# Substitutions in a nanobody designed against a ferredoxin

The target was a thioredoxin-like [2Fe-2S] ferredoxin from Bacillota.

Target sequence: MLTITVCVGSSCHLNGSYRVIEEFQRLIKEEGLENRVNLKAGFCLGNCTRAVTVKIGDEIVGPVSVESVSDLIASIKNGEFMEGKTR

Starting nanobody, numbered sequentially along the chain: EVQLLESGGGEVQPGGSLRLSCAASGFTFSSSTMSWYRQAPGKQREWVSTIYSGGNTYYAESVKGRFTISRDNAKNTLYLQMSSLRAEDTAVYYCAKIKGGEGEFNVNDGGLFYWGQGTLVTVKP

Computed backbone of the complex, before any changes:
């Protein structure tokens, strides 16, 4: 199960984070990934100095926009993010 | 059990002022991040302002300098002081509490916020 954590810690990120979370929720359902992905919101993600920051497995990704979520979902479907016990 | 009740909305002329209040219960208000959102007719709900538990405040560019968010932790109340109101500020204003206190929380099938019922602000043309 791959964990995606969307940062909600700053005012800019919070406004964009709300939209990014909604798009993740939509695409996870559309692509049938509910049993492969665990979606969370969180604070204190490292490097939260820019737009929306997202942690996917052990990787910090940002800036993330609503428009870029579909690309991230495609990468997740292709197994391009690490999921493991070291993480 | 989380309850948010907005008040203070009404009709106002351009350039006028209003103070919105949000009475909160069912959670530890003093440790929670609180926000105001608004939704104008036919538009998506948009972020207005956020106040963190430590007191830092943030504003959407469209309201910066005109709106002031504040909180009274003794009264469990969030405020939005609005001034220099414009027709574009007409909207239903929502008090919002982000789910969870600190750390990570699950959002797989739920929204990010608990929402109040909203209070209408109308700025007449």
């Amino acid at each position: 199960m791959l964990t995606i954590t969307v940062c909600v810690g700053s005012s800019c990120h919070l406004n964009g984070s709300y939209r990014v979370i909604e798009e993740f929720q939509r695409l996870i359902k559309e692509e049938g990934l509910e049993n492969r992905v665990n979606l969370k919101a969180g604070f204190c993600l490292g490097n939260c100095t820019r737009a929306v920051t997202v942690k996917i497995g052990d990787e910090i990704v940002g800036p993330v926009s609503v428009e870029s979520v579909s690309d991230l979902i495609a990468s997740i479907k292709n197994g391009e993010f690490m999921e493991g016990k070291t993480r | 059990e989380v309850q948010l009740l907005e008040s203070g909305g009404g009709e106002v002329q351009p350039g006028g002022s209003l103070r919105l209040s949000c009475a909160a219960s069912g959670f530890t208000f003093s440790s929670s991040t609180m926000s105001w959102y608004r939704q104008a007719p036919g538009k998506q709900r948009e972020w207005v302002s956020t106040i963190y538990s430590g007191g830092n405040t943030y504003y959407a560019e469209s309201v910066k300098g005109r709106f002031t968010i504040s909180r009274d932790n003794a009264k469990n109340t969030l405020y939005l002081q609005m001034s220099s109101l414009r027709a574009e500020d007409t909207a239903v204003y929502y008090c919002a509490k982000i789910k969870g206190g600190e750390g990570e929380f699950n959002v797989n099938d739920g929204g990010l916020f608990y929402w109040g019922q909203g209070t209408l602000v109308t700025v007449k043309p």

All structures and effects on binding are a prediction model's estimates, presumably reasonable but never measured.

## 1. Positions 58, 105 and 113

The variant with Y to V at position 58, F to Y at position 105 and F to Y at position 113 was predicted to perform worse than the starting design, which remained the template (the best design so far). Binder Y58 had rested against target S11, F105 against target A41, and F113 against target L14 and Y18. The variant had no reliable pose, so no single substitution could be blamed.

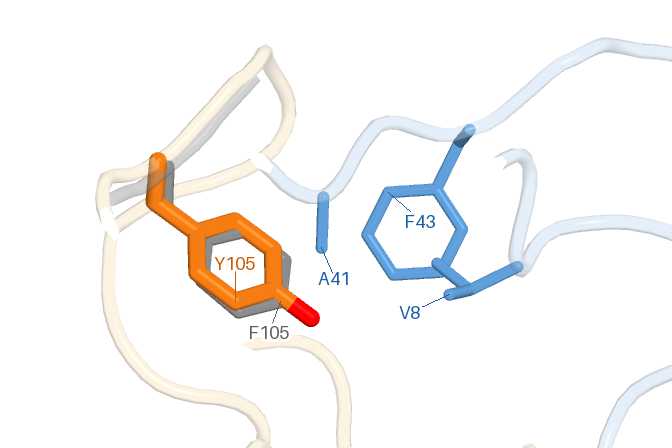
F to Y at position 105 near target V8, A41 and F43, with the old side chain gray, the new one orange and target residues blue. Only one of the repeated predictions is pictured each time, with dashes for its possible hydrogen bonds; the text follows the consensus of the predictions, so the two can differ.

## 2. Positions 52, 98 and 103

With Y to T at position 52, I to D at position 98 and G to Y at position 103, the template was expected to remain the better binder. Its Y52 hydrogen-bonded to the backbone of target G9, S10 and S11, while its I98 lay against target V8 and F43. The new contacts were uncertain, but shortening the tyrosine or putting a charge against nonpolar residues could each have been costly.

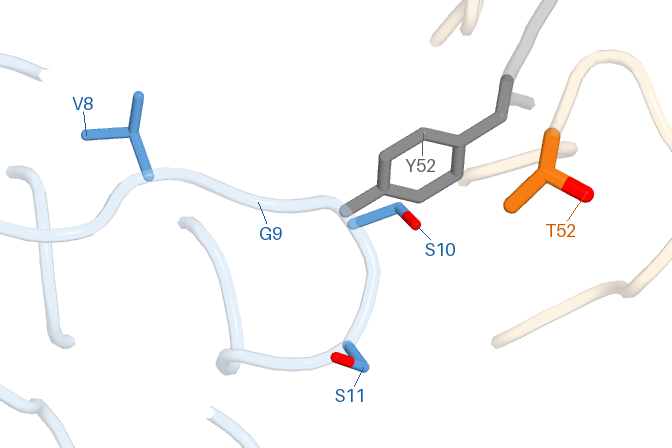
Y to T at position 52, with target V8, G9, S10 and S11.

## 3. Position 33

Following T to P at position 33, predicted binding was about the same, and the template was kept. Binder T33, in CDR1, only grazed target F43, so there may have been little to lose, although the proline variant could not be placed with confidence.

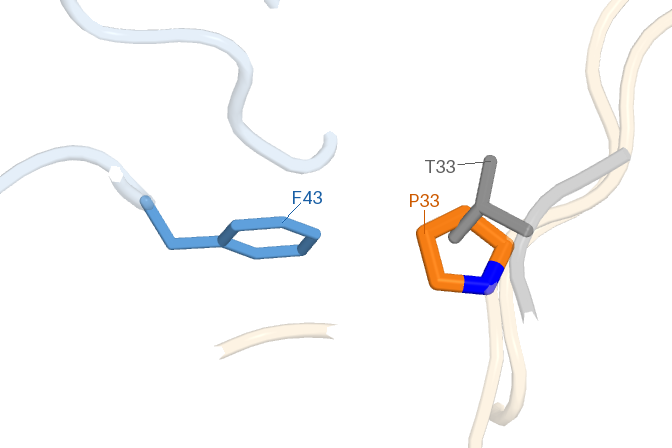
T to P at position 33, with target F43.

## 4. Positions 50, 101 and 108

When T to I at position 50, G to S at position 101 and N to H at position 108 were introduced, computed binding stayed about level, and none was retained. Binder I50 reached target S11 as well as L14, and S101 stayed marginal. Binder H108 kept a hydrogen bond to target N38 but lost the asparagine's contacts with target L39. Gains and losses, here and elsewhere, may have cancelled.

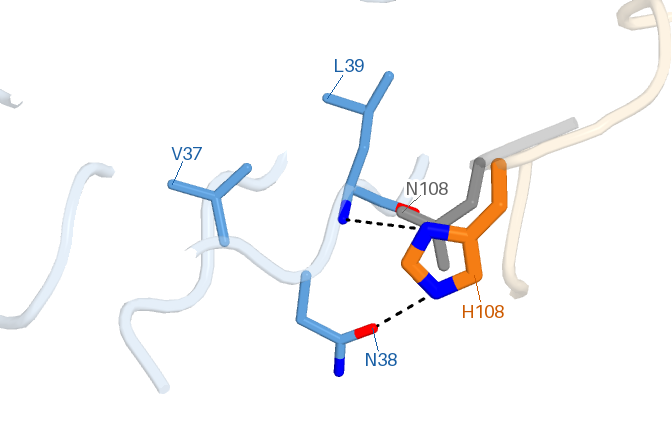
N to H at position 108, with target V37, N38 and L39.

## 5. Positions 33, 56 and 110

T to P at position 33, N to S at position 56 and G to K at position 110 made what was predicted to be a poorer binder. Binder N56 had no lasting contact, while the backbone of G110 hydrogen-bonded to Q25 in a target helix. No dependable pose emerged. Since the proline alone had been neutral, suspicion fell on the other substitutions or on the combination.

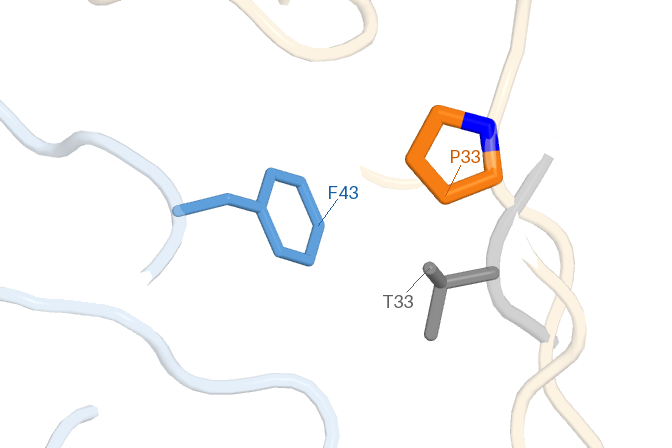
T to P at position 33, shown beside target F43.

## 6. Position 105

Modeled next was F to L at position 105, which appeared to impair binding. Binder F105, in CDR3, leaned on target A41 and paired with it backbone to backbone. Leucine offers the same backbone groups and is also hydrophobic, so the ring's size or flatness probably mattered, though the variant's placement was unresolved.

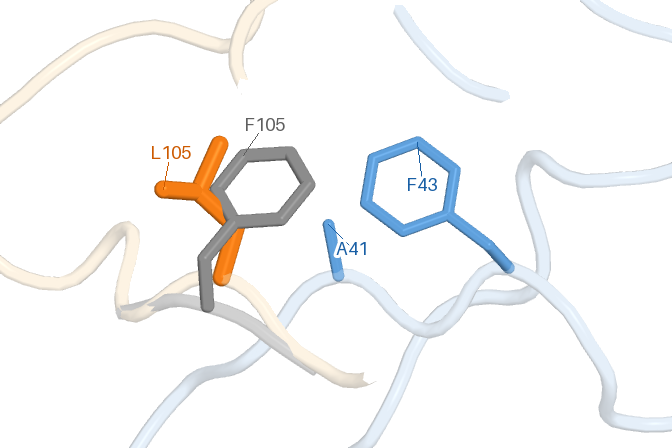
F to L at position 105, with target A41 and F43.

## 7. Positions 106 and 110

The variant with N to P at position 106 and G to E at position 110 performed worse than the template in the prediction. Binder N106 had hydrogen-bonded to target N38, and G110 to target Q25. Adding proline and removing glycine both restrict a backbone and might have distorted CDR3, but there was no trustworthy pose to check.

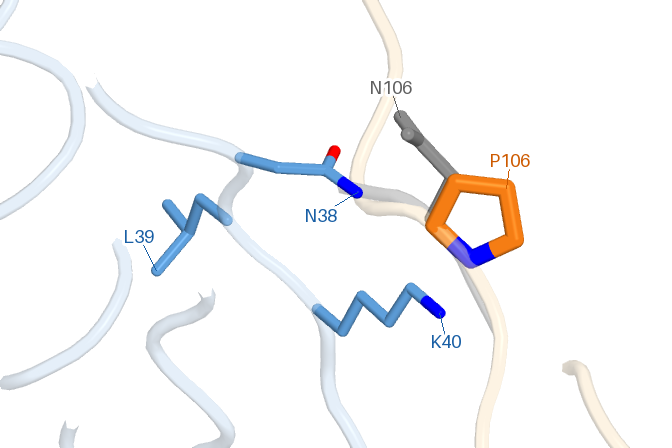
N to P at position 106, with target N38, L39 and K40.

## 8. Positions 101 and 106

With G to Y at position 101 and N to D at position 106, the template was predicted to be outperformed, and this variant replaced it. Binder Y101 only brushed target F43, and D106 gave up the hydrogen bond to target N38. Elsewhere, binder G103 gained a backbone hydrogen bond with target F43 and V107 met target A41, while E104 lost its salt bridge to target K40. Better seating of CDR3 may have outweighed the losses, though neither substitution could be credited alone.

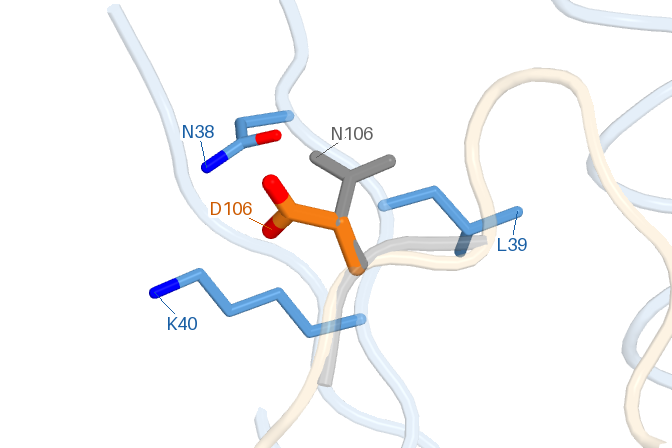
N to D at position 106, with target N38, L39 and K40.

## 9. Position 98

Following I to D at position 98, predicted binding was greatly reduced. Binder I98 had covered the hydrophobic side chains of target V8 and F43. The variant found no convincing pose, plausibly because aspartate would have to shed water there without a partner for its charge.

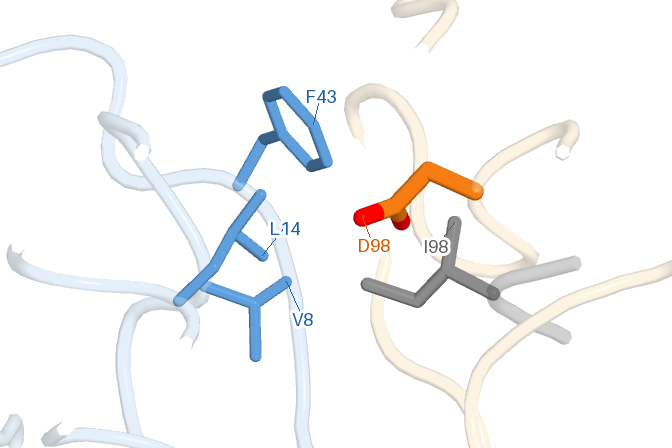
I to D at position 98, with target V8, L14 and F43.

## 10. Position 104

When E to D at position 104 was introduced, modeled binding weakened. In this template, binder E104 rested on target T5 without the earlier salt bridge. Aspartate keeps the charge but is one methylene shorter, which suggested that reach mattered, although the new contacts could not be established.

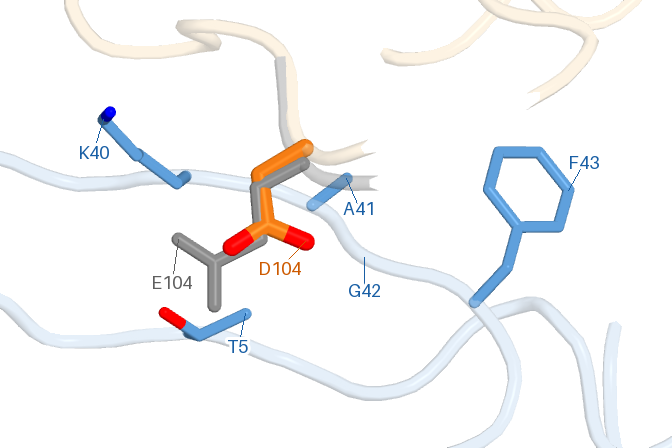
E to D at position 104, with target T5 and K40 through F43.

## 11. Positions 52, 98 and 110

Y to T at position 52, I to D at position 98 and G to E at position 110 gave a far poorer predicted binder, with no settled pose. Binder Y52 had hydrogen-bonded to the backbone of target G9 and S10, and G110 to target Q25. Aspartate at position 98 had already caused a large drop alone, so this result said little about its companions.

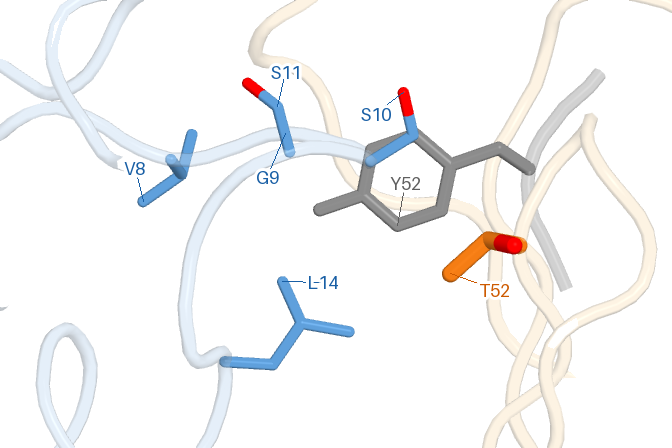
Y to T at position 52, with target V8 through S11 and L14.

## 12. Positions 58, 101 and 111

Modeled here were Y to R at position 58, Y to D at position 101 and G to Q at position 111, which together appeared to enhance binding and entered the template. Binder R58 touched target S11 more lightly than the tyrosine had, D101 skimmed target F43, and Q111 just reached target E22. The backbones of binder V107 and G110 lost their hydrogen bonds to target Q25. These contacts did not explain the gain.

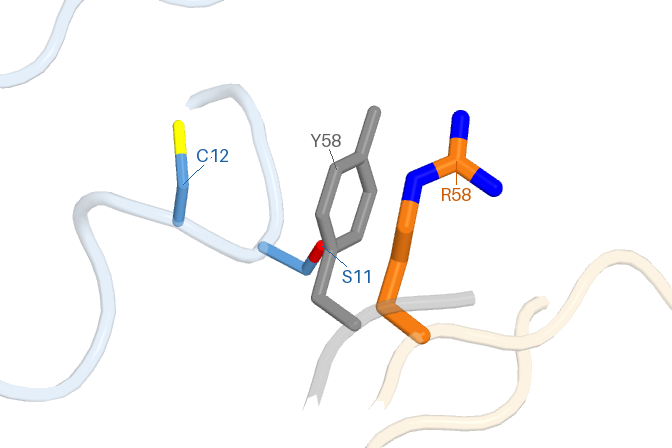
Y to R at position 58, with target S11 and C12.

## 13. Positions 98, 101 and 106

The variant with I to F at position 98, D to G at position 101 and D to N at position 106 was computed to perform far worse than the template. Its placement was uncertain. Phenylalanine may have been too bulky where isoleucine fitted against target V8 and F43, but the return of binder positions 101 and 106 to their starting residues could also have contributed.

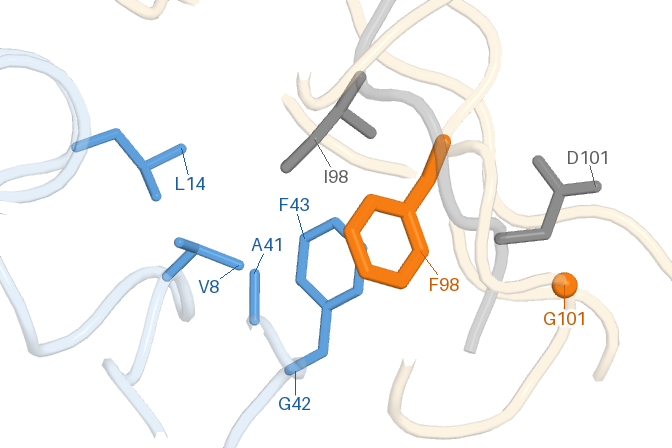
I to F at position 98 and D to G at position 101, with target V8, L14, A41 and F43.

## 14. Positions 98, 103 and 108

With I to M at position 98, G to M at position 103 and N to S at position 108, the template was expected to be the better binder by far. Both methionines preserved the earlier contacts, and binder M103 added packing against target F43. Binder S108, however, lost the hydrogen bonds to target N38 and L39. That made the shorter serine a plausible cause, though it was not tested alone.

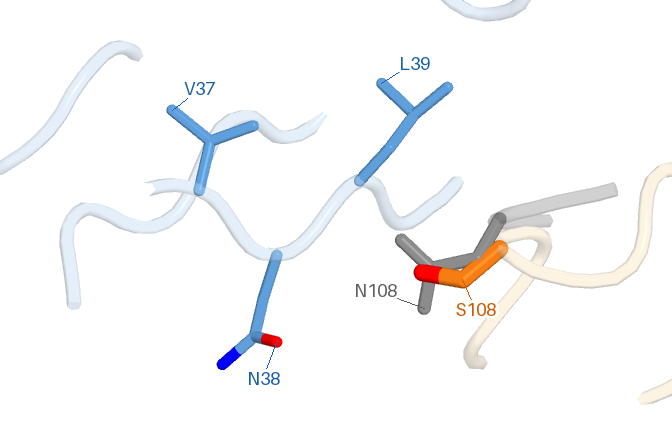
N to S at position 108, with target V37, N38 and L39.

## 15. Positions 105 and 108

Following F to N at position 105 and N to T at position 108, predicted binding fell sharply. In this template, binder F105 lay across target V8, A41 and F43, and N108 held target N38 and L39. No credible pose remained, perhaps because both the hydrophobic cover and the polar anchor were disturbed.

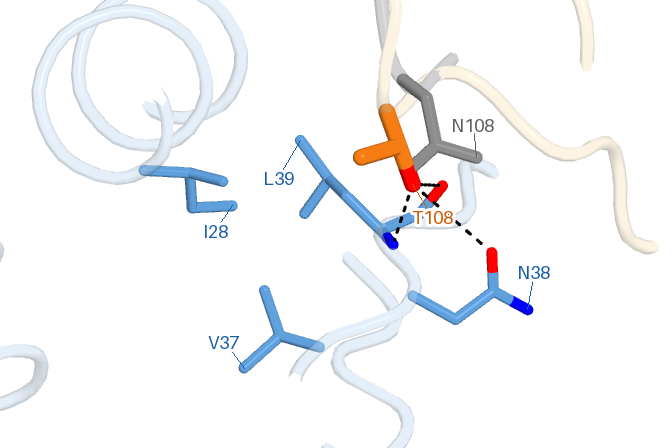
N to T at position 108, with target I28, V37, N38 and L39.

## 16. Positions 52, 105 and 106

When Y to F at position 52, F to V at position 105 and D to N at position 106 were introduced, computed binding weakened greatly and the pose shifted. Binder V105 kept the backbone bond to target A41 but lost the ring's packing, and G103 lost its bond to target F43. Binder F52 met target S10, N106 bonded to target N38 again, and E104 regained the salt bridge to target K40. Those gains apparently could not make up for a less well seated CDR3.

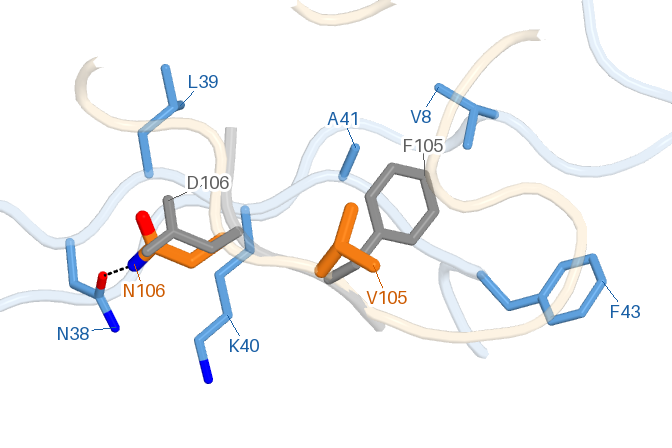
F to V at position 105 and D to N at position 106, with target V8, N38, K40, A41 and F43.

## 17. Positions 52, 103 and 105

Y to D at position 52, G to A at position 103 and F to D at position 105 yielded a much poorer binder in the prediction. Binder Y52 was only lightly engaged in this template, whereas G103 paired with the backbone of target F43. Replacing the F105 ring with a charge beside target V8, A41 and F43 was a likely problem, but the variant's contacts could not be read.

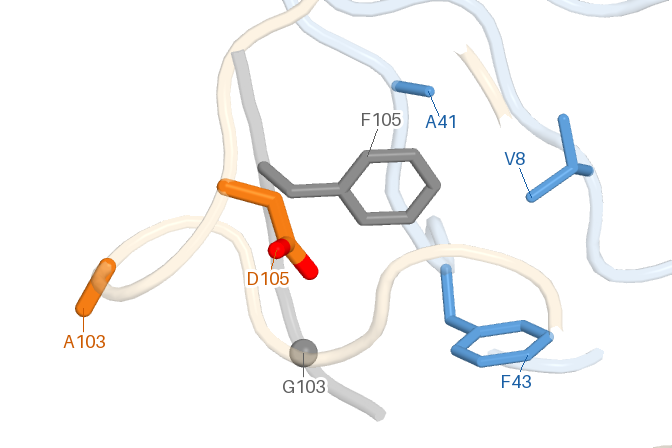
F to D at position 105 and G to A at position 103, with target V8, A41 and F43.

## 18. Position 113

Modeled alone, F to Y at position 113 appeared to enhance binding and was carried forward. Both rings lay against target Y18, and the added hydroxyl showed no hydrogen bond to the target. Binder Y52 gained a bond to the backbone of target G9 and packing against target L14, while W47 lost its backbone bond to target N15, so the benefit may have been indirect. The same substitution had been part of variant 1, a reminder that a losing combination does not condemn each member.

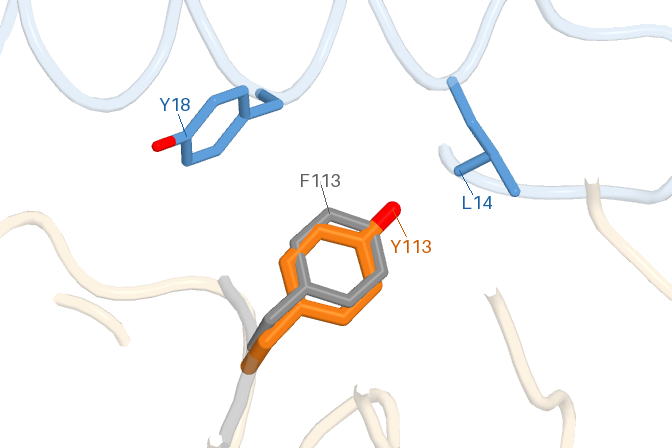
F to Y at position 113, with target L14 and Y18.

## 19. Position 52

The variant with Y to G at position 52 was predicted to perform far worse than the template. Binder Y52 had hydrogen-bonded to the backbone of target G9 and nestled against target G9, S10 and L14. Glycine kept none of this, and binder Q44 also lost its bond to target R19. The tyrosine probably helped secure this side of the interface.

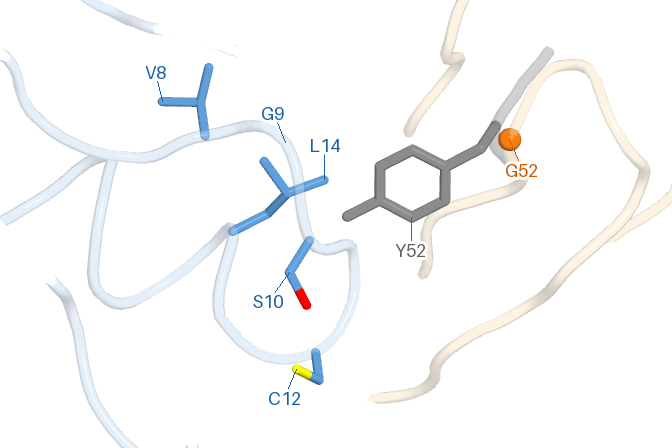
Y to G at position 52, with target G9, S10, C12 and L14.

## What the predictions favored

The best design was variant 18: EVQLLESGGGEVQPGGSLRLSCAASGFTFSSSTMSWYRQAPGKQREWVSTIYSGGNTRYAESVKGRFTISRDNAKNTLYLQMSSLRAEDTAVYYCAKIKGDEGEFDVNDGQLYYWGQGTLVTVKP

It carried R58, D101, N106's replacement D106, Q111 and Y113. It was predicted to bind far better than the start, with moderate confidence in its interface.

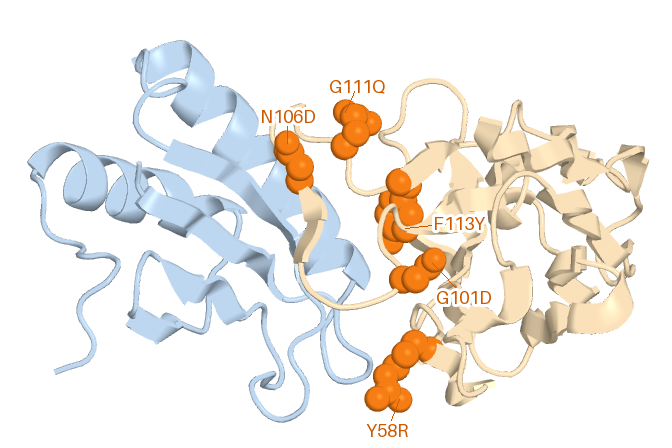
The whole final complex, with the target pale blue, the binder pale orange and side chains that differ from the start as orange spheres.

The predictions favored a CDR3 whose backbone paired with the target's: binder G103 with target F43, F105 with target A41, and V107 and N108 with target L39. Over target V8 and F43 they preferred a branched hydrophobic isoleucine at binder position 98 and an aromatic phenylalanine at 105. Glutamate suited position 104 better than the shorter aspartate, and position 108 seemed to need a side chain able to hydrogen-bond to target N38.

Elsewhere, the favored design placed binder Y52 against the target's G9 and S10 loop, surrounded target Y18 with binder Y37, L112, Y113 and W115, and covered target I21 with binder V107 and L112. Polar or charged residues were accommodated at the lightly engaged binder positions 58, 101, 106 and 111, though they helped only as tested, in groups.

The clearest things to avoid were aspartate at position 98, removal of the side chain at 52 and loss of the ring at 105. Serine or threonine at 108 and replacements for the glycines at 103 and 110 appeared only in losing combinations, so the predictions counted against them less firmly.